# Substitutions in an antibody Fv against a carboxypeptidase-like regulatory domain-containing protein

The target was a carboxypeptidase-like regulatory domain-containing protein from Acrocarpospora, possibly one domain of it.

Target sequence: MGDQPVDFHLILASSNKLTGVVRDLEGRRVPSAVIVLTDVRGEVVTSGSTDAAGCYSFSGVGSGSYTLAVGAASYCPAAVPVEVNGTGQTRQDVELRPGVRIRGTVRARDGVPLNDARVTLLDTAGNVVGTTTTGADGAYTFADLTGGQYTLIATGYPPVADTVIVDGRDDDRDLWLVHAE

Starting heavy and light chains, each numbered sequentially: VH: DVQLQESGPSLVKPSQTLSLTCSVTGDSITNRAWSWIRKFPGNRLEYMGYVSVIDFKLYNPSLKSRISITRDTSKNQYYLDLNSVTTEDTATYYCANTSNGYWGQGTLVTVSA VL: DIVLTQSPATLSVTPGNSVSLSCRASQSINDKLHWYQQKSHESPRLLIKYASTRLSGIPSRFRGRGRGTRFRLSINSVETEDFGMYFCQQSFTFPPTFGGGTKLEIK

Predicted structure:
């Protein structure tokens, strides 16, 4: 009990809202984008998706610092910091960049596509971003990549490595093994 | 929690091979990529190279013919060998996983006759 | 190699004031720019990844922003523990490269 009387009145549920629009680089609205709000501990506070107009809305978001993570098919995931102040409504629009691919064919020395060849993709720090295995046509694909340099490694004897810079465009990169497995 | 510790000689003569060990505790070295980075007098940092979880190595082209990074998973250690050193290789050497911000405390290696 | 140019080289500040440190890349590196603090006789401490994401345990007074070629690290209300060297590092192309640093010192 405080030192002073408290006026009684109805206190409505928090109306702090976090809203926004998800657009691509051309300004087009992105519907059905998945949106996840996490707090400073990394805990999911709420999640949702954009509507047909590319809009999202979260109600009842407490004041604080958050990360807004957004993903949609054919786009690179985005994560943006957002500060929600206790003044009612916060707007955070998100711009998604097109997802880019590295694709190509693993080939033997004679140019024949190789089935069942393993391809590993590393980032600039040497972390494995993905692995895949070629099909009957020797083809491989890595999708939804962010911009930057990657190292492709096709398993063989010896292994073959090549570097690719992903900068907003798909890249085709054939890998040529010395010996077929 | 992951800890990294460099060990090796503090003084190396020109034309010799500088060899350093990084001992890793709190994680298996097979779970991450591991790097060597050095800091020259005058505060210039240089990324030397890494060894990945699949044992693939990538080296800074400025060092390509002189550098080797290897690992021993049974000892949970990885190594730097830098051949044919000169006084310009005098630096503080760090082992690191930069993606997660794990760094050893650094070891000063002086190359001097 | 991508060159990172940090400015100013030295920044003198009275504790309690706010500062902004600059890092400029020689080409676009999207958001793949990271900030380190290094105090005398210590290893580098990663503060911010991907231009704006603070690591766990980094005080909220540190804030990064930028994309493309221009990046800033802001420190609101500098504390005495904040003095030291600050480096930016890019992870867009191999080899990763570092800026020349900004020394933050007491005025």
């Amino acid at each position: 009990m405080g030192d002073q009387p408290v006026d009684f009145h109805l206190i409505l549920a928090s109306s702090n809202k976090l809203t926004g629009v998800v657009r691509d680089l051309e300004g087009r609205r992105v519907p059905s984008a998945v949106i996840v709000l996490t707090d400073v501990r990394g805990e999911v506070v709420t999640s949702g998706s954009t509507d047909a107009a590319g809009c999202y809305s979260f109600s009842g978001v407490g004041s604080g610092s958050y990360t807004l993570a957004v993903g949609a098919a054919s786009y690179c995931p985005a994560a943006v910091p957002v500060e929600v102040n206790g003044t009612g409504q916060t707007r955070q629009d998100v711009e998604l960049r097109p997802g880019v691919r590295i694709r190509g064919t693993v080939r033997a020395r004679d140019g024949v596509p190789l089935n069942d060849a393993r391809v590993t993709l590393l980032d600039t720090a040497g972390n494995v971003v993905g692995t895949t295995t070629t099909g009957a046509d020797g083809a491989y694909t890595f999708a939804d990549l962010t911009g930057g340099q990657y190292t492709l490694i096709a398993t063989g004897y010896p292994p073959v490595a090549d570097t690719v810079i992903v900068d907003g465009r798909d890249d085709d990169r054939d890998l040529w093994l010395v010996h077929a497995e | 929690d992951v800890q990294l510790q460099e060990s090796g000689p503090s003084l190396v003569k020109p034309s010799q091979t500088l060899s350093l060990t990084c001992s890793v505790t709190g994680d298996s070295i097979t779970n991450r990529a591991w790097s060597w980075i050095r800091k020259f007098p005058g505060n210039r940092l240089e990324y030397m190279g890494y060894v990945s979880v699949i044992d693939f190595k990538l080296y800074n082209p400025s060092l390509k013919s002189r550098i080797s990074i290897t690992r021993d998973t049974s000892k949970n250690q990885y190594y730097l060998d830098l051949n044919s050193v000169t006084t310009e290789d005098t630096a503080t050497y760090y082992c690191a996983n930069t993606s997660n911000g794990y760094w050893g405390q650094g070891t000063l290696v002086t190359v001097s006759a | 190699d991508i060159v990172l140019t940090q400015s100013p080289a030295t920044l003198s500040v009275t504790p309690g004031n706010s500062v902004s440190l600059s890092c400029r890349a020689s080409q676009s590196i999207n958001d793949k720019l990271h900030w380190y603090q290094q105090k005398s006789h210590e290893s580098p401490r990663l503060l911010i990844k991907y231009a704006s994401t603070r690591l766990s345990g980094i005080p909220s007074r540190f804030r990064g922003r930028g994309r493309g070629t221009r990046f800033r690290l802001s420190i609101n209300s500098v504390e005495t523990e904040d003095f030291g060297m600050y480096f930016c590092q890019q992870s867009f192309t191999f080899p990763p490269t570092f800026g020349g640093g900004t020394k933050l010192e007491i005025k």

All structures and binding outcomes here were predicted by computation, not measured.

## Trial 1: light serine 56 to threonine and threonine 93 to tyrosine

These two substitutions were computed to be favorable, and the variant became the incumbent. In CDR-L3, light Thr93 had rested against target Gln149, whereas Tyr93 reached target Ile165. An aromatic ring on a hydrophobic side chain plausibly helped. Light position 56 had no stable contact before or after, although its contribution was not isolated.

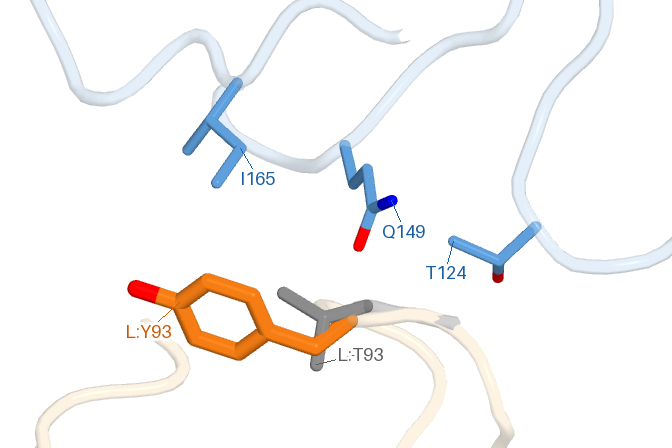
Light threonine 93 to tyrosine, with the old side chain gray, the new one orange, and target Thr124, Gln149 and Ile165 blue. Only one of the repeated predictions is pictured each time, with dashes for its possible hydrogen bonds; the description keeps to bonds found in a majority of the models.

## Trial 2: heavy isoleucine 54 to leucine

Leucine at this CDR-H2 position weakened the modelled interaction and was not kept. Both isomers lay against target Thr120 and Ile153, and new contacts even appeared elsewhere, so the contacts did not explain the loss.

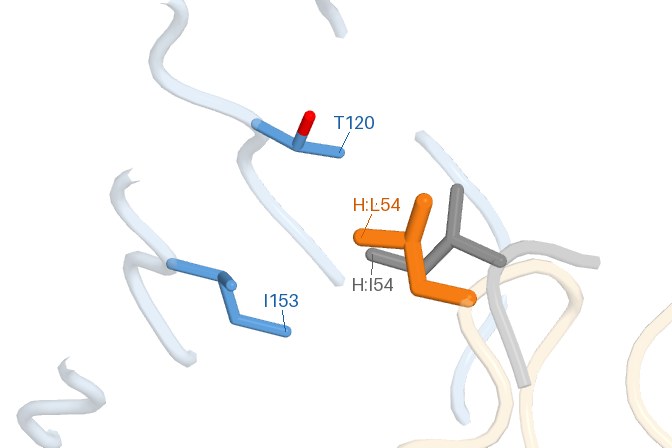
Heavy isoleucine 54 to leucine, beside target Thr120 and Ile153.

## Trial 3: light arginine 54 to isoleucine, tyrosine 93 to histidine and phenylalanine 94 to leucine

The predicted effect of this trio was strongly negative, and the incumbent stayed. Light Tyr93 and Phe94 had covered target Ile165 and Thr124, respectively, while light Arg54 had no stable partner. The variant could not be placed reliably, so poorer CDR-L3 packing by the smaller side chains was only a possible explanation.

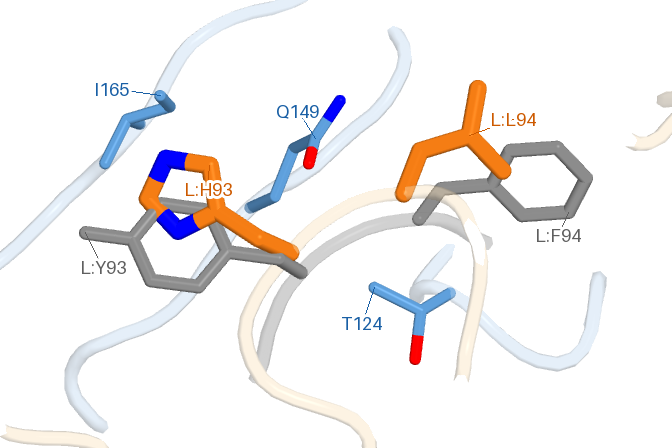
Light tyrosine 93 to histidine and phenylalanine 94 to leucine, overlaid on the incumbent's pose near target Thr124, Gln149 and Ile165.

## Trial 4: heavy alanine 33 to phenylalanine and isoleucine 54 to valine

This pair was computed to be highly unfavorable and was discarded. Heavy Ala33 in CDR-H1 had sat against target Gly126, and heavy Ile54 against target Thr120 and Ile153. A phenyl ring may not have fitted so near the target backbone, but the variant's position was uncertain, and the shorter valine could also have contributed.

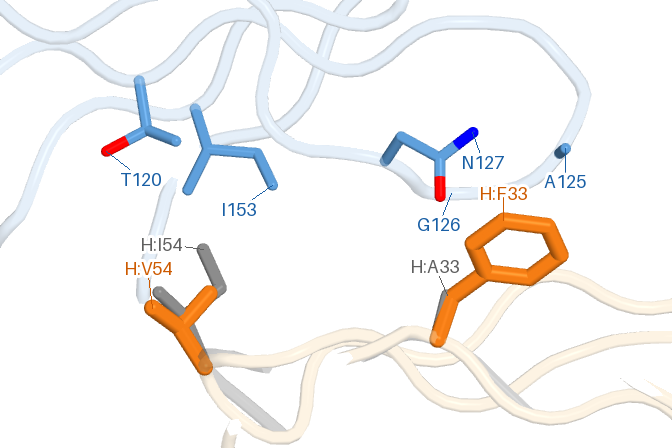
Heavy alanine 33 to phenylalanine and isoleucine 54 to valine, overlaid on the incumbent's pose near target Thr120, Gly126 and Ile153.

## Trial 5: heavy valine 53 to serine

With serine in this part of CDR-H2, the modelled interaction grew stronger, giving a new incumbent. Both residues only grazed target Val128, so direct contact did not account for the gain. A small polar side chain may have suited a position with little hydrophobic packing.

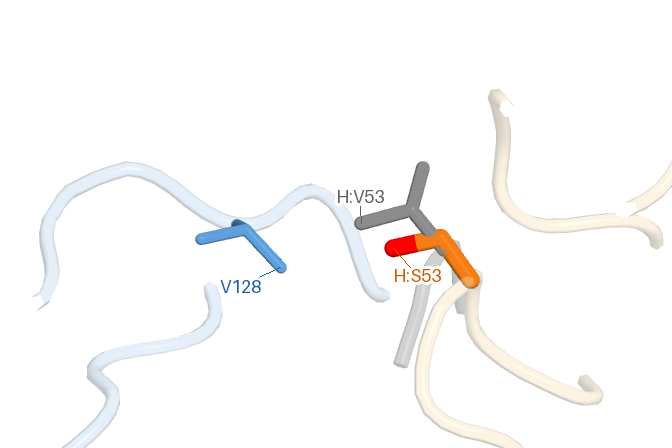
Heavy valine 53 to serine, beside target Val128.

## Trial 6: heavy phenylalanine 56 to asparagine and light asparagine 30 to leucine

Together these had a negative predicted effect, and neither was retained. Heavy Phe56 in CDR-H2 had spanned target Leu122, Thr151, Ile153 and Ala161, a largely hydrophobic strand surface. The smaller, polar asparagine reached only Leu122 and Ile153 of that patch, a loss that probably outweighed the new packing of light Leu30 against target Gly147.

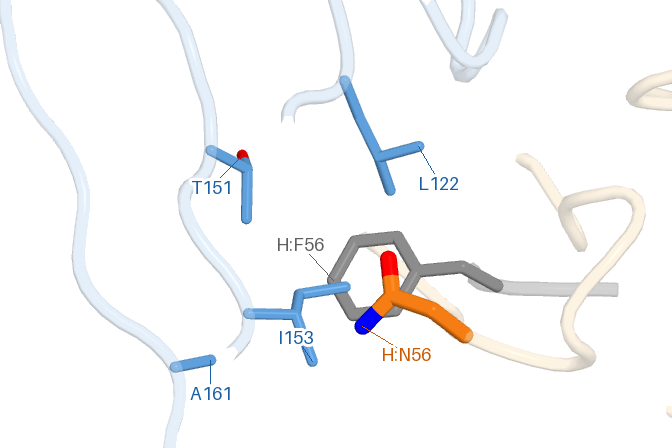
Heavy phenylalanine 56 to asparagine, with target Leu122, Thr151, Ile153 and Ala161.

## Trial 7: light lysine 32 to asparagine and phenylalanine 92 to leucine

The modelled interaction became much weaker with this pair, leaving the incumbent in place. Light Lys32 in CDR-L1 had hydrogen-bonded to target Thr146 and the backbone of target Gly147. Asparagine made neither bond, presumably for lack of reach. Light Leu92 kept the backbone bond to target Gln149 but lost the packing against target Gly147.

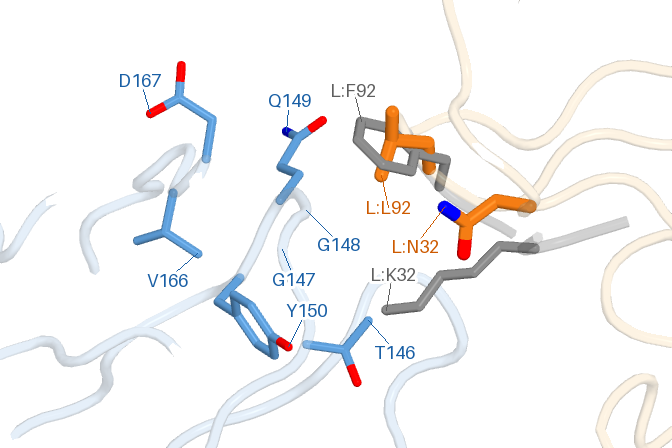
Light lysine 32 to asparagine and phenylalanine 92 to leucine, near target Thr146 through Tyr150.

## Trial 8: heavy leucine 58 to lysine and light threonine 56 to serine

The combined predicted effect was about neutral, so the incumbent remained. Heavy Leu58 had only brushed target Thr151, whereas lysine hydrogen-bonded to it and to target Thr163. Light Thr56, which by now leaned on target Arg41, lost most of that contact as serine. The changes may have cancelled, or each may have mattered little.

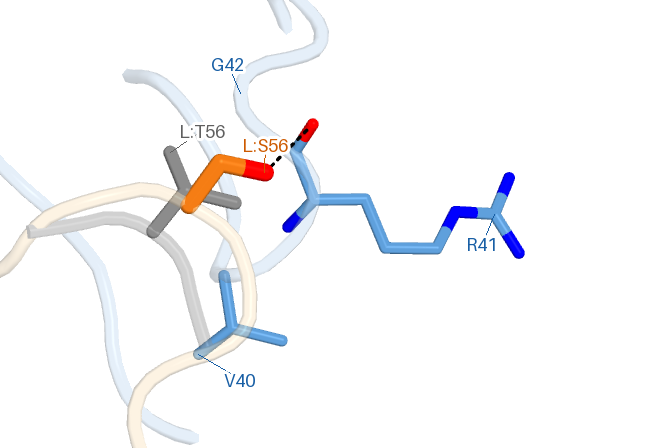
Light threonine 56 to serine, beside target Val40, Arg41 and Gly42.

## Trial 9: light arginine 54 to leucine and tyrosine 93 to aspartate

These substitutions were computed to be unfavorable and were dropped. In this incumbent, light Arg54 formed a salt bridge with target Glu83, but leucine found no lasting partner. Light Asp93 merely skimmed target Ile165, where a short, charged side chain was probably a poor replacement for a ring.

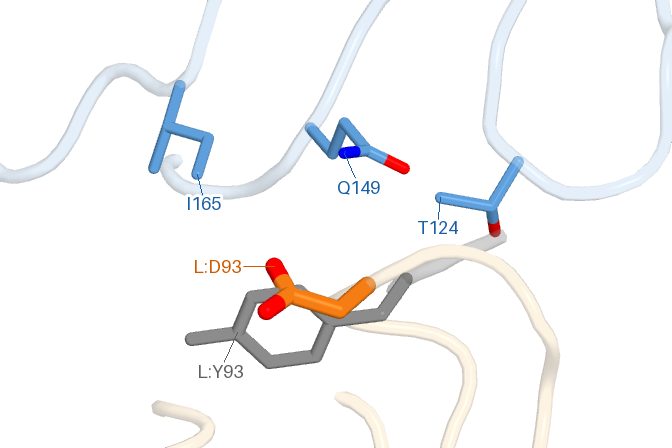
Light tyrosine 93 to aspartate, with target Thr124, Gln149 and Ile165.

## Trial 10: light lysine 32 to tyrosine and phenylalanine 92 to leucine

This pairing weakened the modelled interaction and was not adopted. Light Tyr32 preserved the hydrogen bonds to target Thr146 and Gly147, which may explain why it fared better than asparagine in the otherwise identical trial 7. Light Asp31 also gained a salt bridge with target Arg97. Both variants, however, lost lysine's charge and some packing against target Gly147, Arg41 and Arg97.

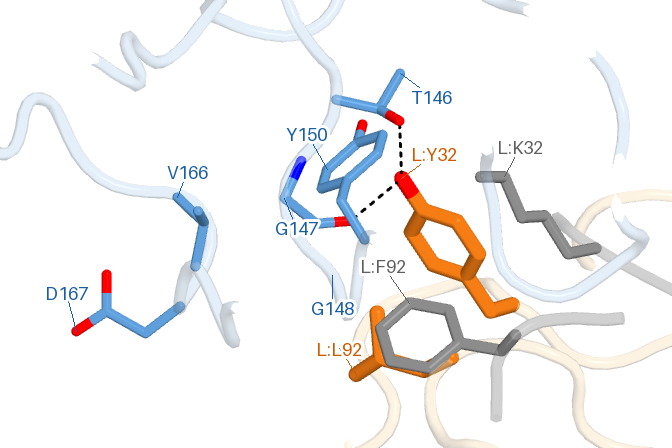
Light lysine 32 to tyrosine and phenylalanine 92 to leucine, near target Thr146, Gly147 and Gly148.

## Trial 11: heavy isoleucine 54 to phenylalanine and light phenylalanine 94 to lysine

The predicted effect of the two was negative, and the incumbent held. Heavy Phe54 spread beyond target Thr120 onto Leu122, Val128 and Ile153, and light Lys94 added hydrogen bonds to target Thr151 and Thr163. However, light Tyr93 left target Ile165. That loss, or the cost of stripping water from a charged lysine, may have outweighed the added contacts.

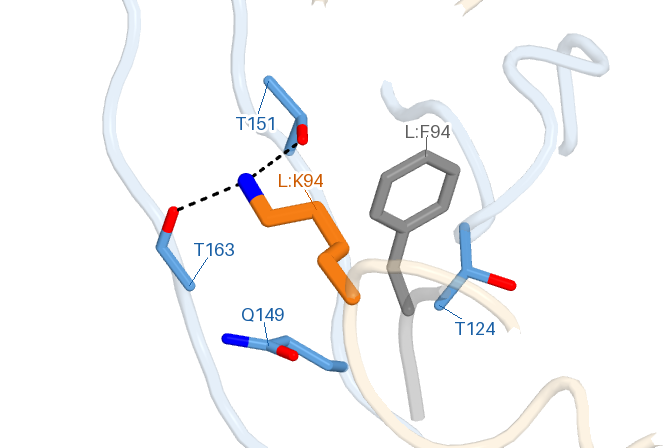
Light phenylalanine 94 to lysine, with target Thr124, Gln149, Thr151 and Thr163.

## Trial 12: heavy phenylalanine 56 to methionine, light serine 52 to arginine and light phenylalanine 94 to asparagine

This combination was computed to be very unfavorable and was set aside. The Fv shifted on the target, and heavy Met56 missed target Thr151 and Ala161, as asparagine had. Light Arg52 formed a salt bridge with target Glu95, and light Asn94 kept the backbone bond to target Gln149, but these apparently could not compensate for losing two aromatic rings.

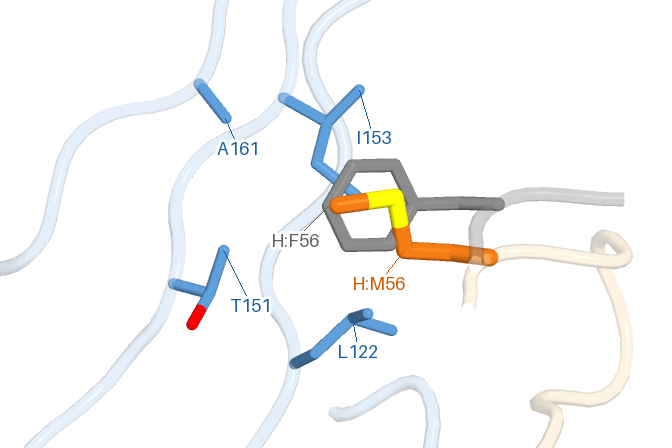
Heavy phenylalanine 56 to methionine, with target Leu122, Thr151, Ile153 and Ala161.

## Trial 13: heavy phenylalanine 56 to tyrosine

Tyrosine left the modelled interaction essentially unchanged, and phenylalanine stayed. Both covered target Leu122, Thr151, Ile153 and Ala161, suggesting that the ring supplied the packing and the hydroxyl was simply tolerated.

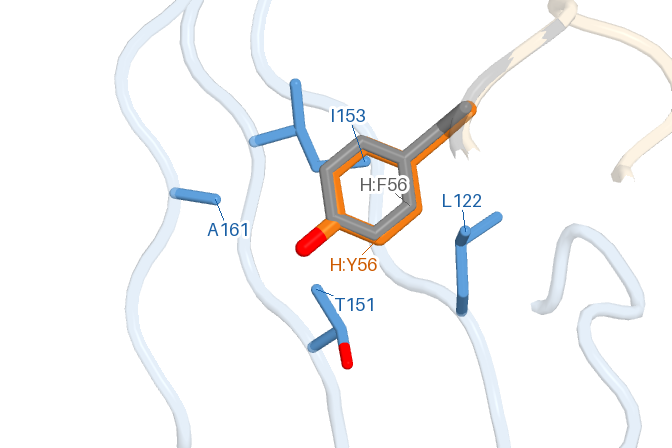
Heavy phenylalanine 56 to tyrosine, with target Leu122, Thr151, Ile153 and Ala161.

## Trial 14: light threonine 53 to arginine, arginine 54 to phenylalanine and phenylalanine 92 to asparagine

The predicted effect was positive, and all three substitutions entered the incumbent. Light Arg53 settled against target Ala79, which threonine had hardly reached. Light Phe54 traded the salt bridge with target Glu83 for packing against target Ser65 and Pro81, proline being a common partner for aromatic rings. Light Ser52 also met that proline, and light Thr56 hydrogen-bonded to the backbone of target Val40.

Light Asn92 gave up the packing against target Gly147 and Gly148 but retained the backbone bond to target Gln149. The broader CDR-L2 contact probably supplied the gain, although no substitution was tested alone.

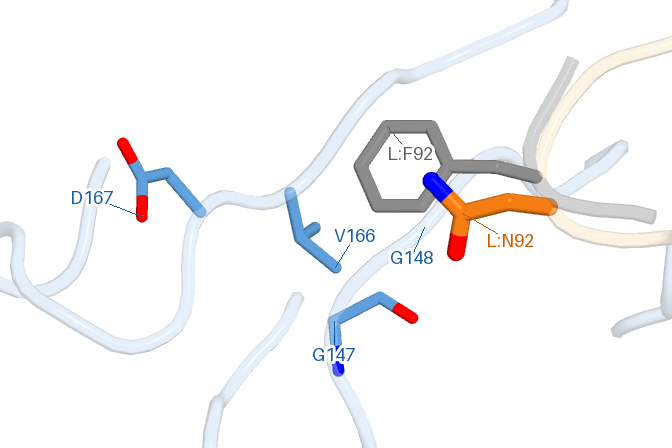
Light phenylalanine 92 to asparagine, with target Gly147, Gly148, Val166 and Asp167.

## Trial 15: heavy serine 53 to alanine, light serine 52 to phenylalanine and light phenylalanine 94 to leucine

These changes made the modelled interaction far weaker and were rejected. Heavy Ala53 had no stable contact, light Phe52 met target Ala79 instead of Pro81, and light Leu94 lost the backbone bond to target Gln149. The Fv shifted, also breaking the hydrogen bond from heavy Ser99 to target Asn127. Either light substitution might have displaced it.

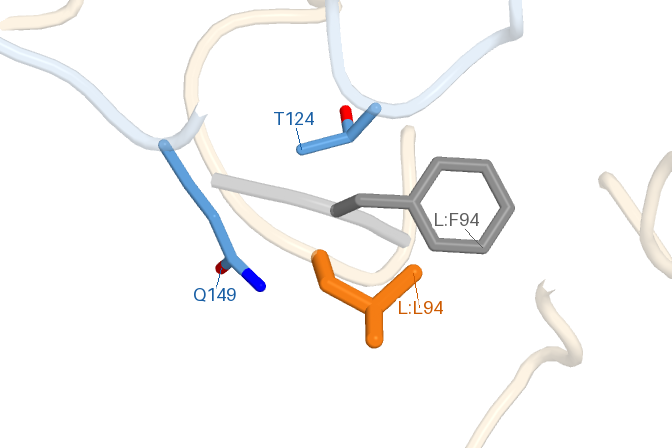
Light phenylalanine 94 to leucine, beside target Thr124 and Gln149.

## Trial 16: heavy phenylalanine 56 to tyrosine

Repeated on the newer incumbent, this substitution was again computed to be about neutral and was not kept. The ring covered the same target patch, although light Thr56 lost its bond to target Val40.

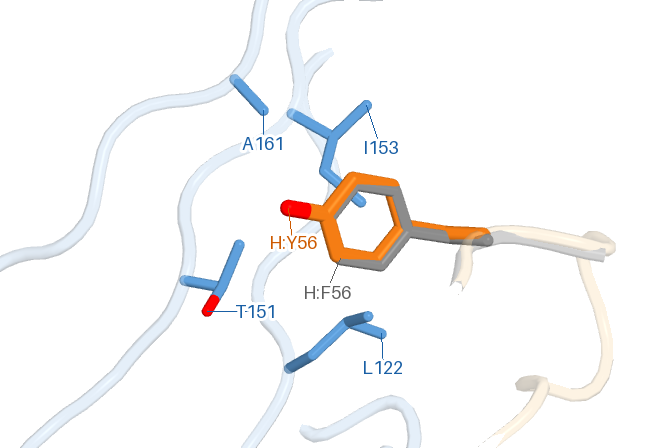
Heavy phenylalanine 56 to tyrosine, near target Leu122, Thr151, Ile153 and Ala161.

## The final design and what the predictions favored

The best design came from trial 14 and was predicted to bind far better than the start, with a confidently modelled interface. It carried heavy Ser53 and light Arg53, Phe54, Thr56, Asn92 and Tyr93.

Final sequences: VH: DVQLQESGPSLVKPSQTLSLTCSVTGDSITNRAWSWIRKFPGNRLEYMGYVSSIDFKLYNPSLKSRISITRDTSKNQYYLDLNSVTTEDTATYYCANTSNGYWGQGTLVTVSA VL: DIVLTQSPATLSVTPGNSVSLSCRASQSINDKLHWYQQKSHESPRLLIKYASRFLTGIPSRFRGRGRGTRFRLSINSVETEDFGMYFCQQSNYFPPTFGGGTKLEIK

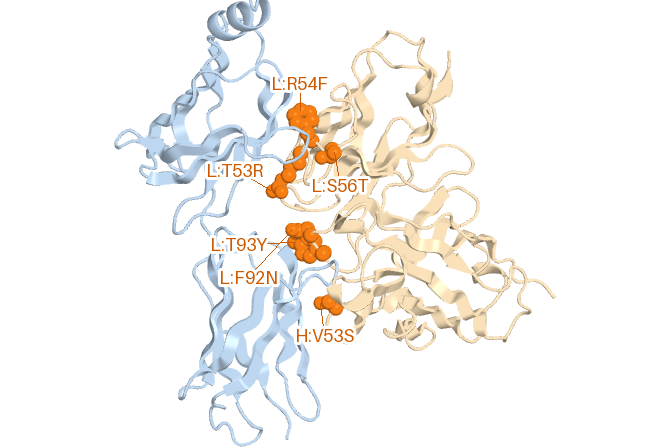
The final complex, with the target pale blue, the binder pale orange and side chains differing from the start as orange spheres.

The predictions favored aromatic rings at heavy 56 over the patch around target Leu122 and Ile153, at light 93 against target Ile165, and at light 94 against target Thr124. They also favored a long hydrogen-bond donor at light 32 for target Thr146 and Gly147, CDR-L3 backbone bonds to target Gln149, and light Arg53 and Phe54 against target Ala79 and Pro81. Serine was preferred to valine at heavy 53, and isoleucine to leucine at heavy 54.

The predictions argued against bulky residues at heavy 33 or light 52, and against non-aromatic replacements at heavy 56 or light 93 and 94, although these warnings rested on combined substitutions. Extra hydrogen bonds and salt bridges did not by themselves ensure stronger predicted binding.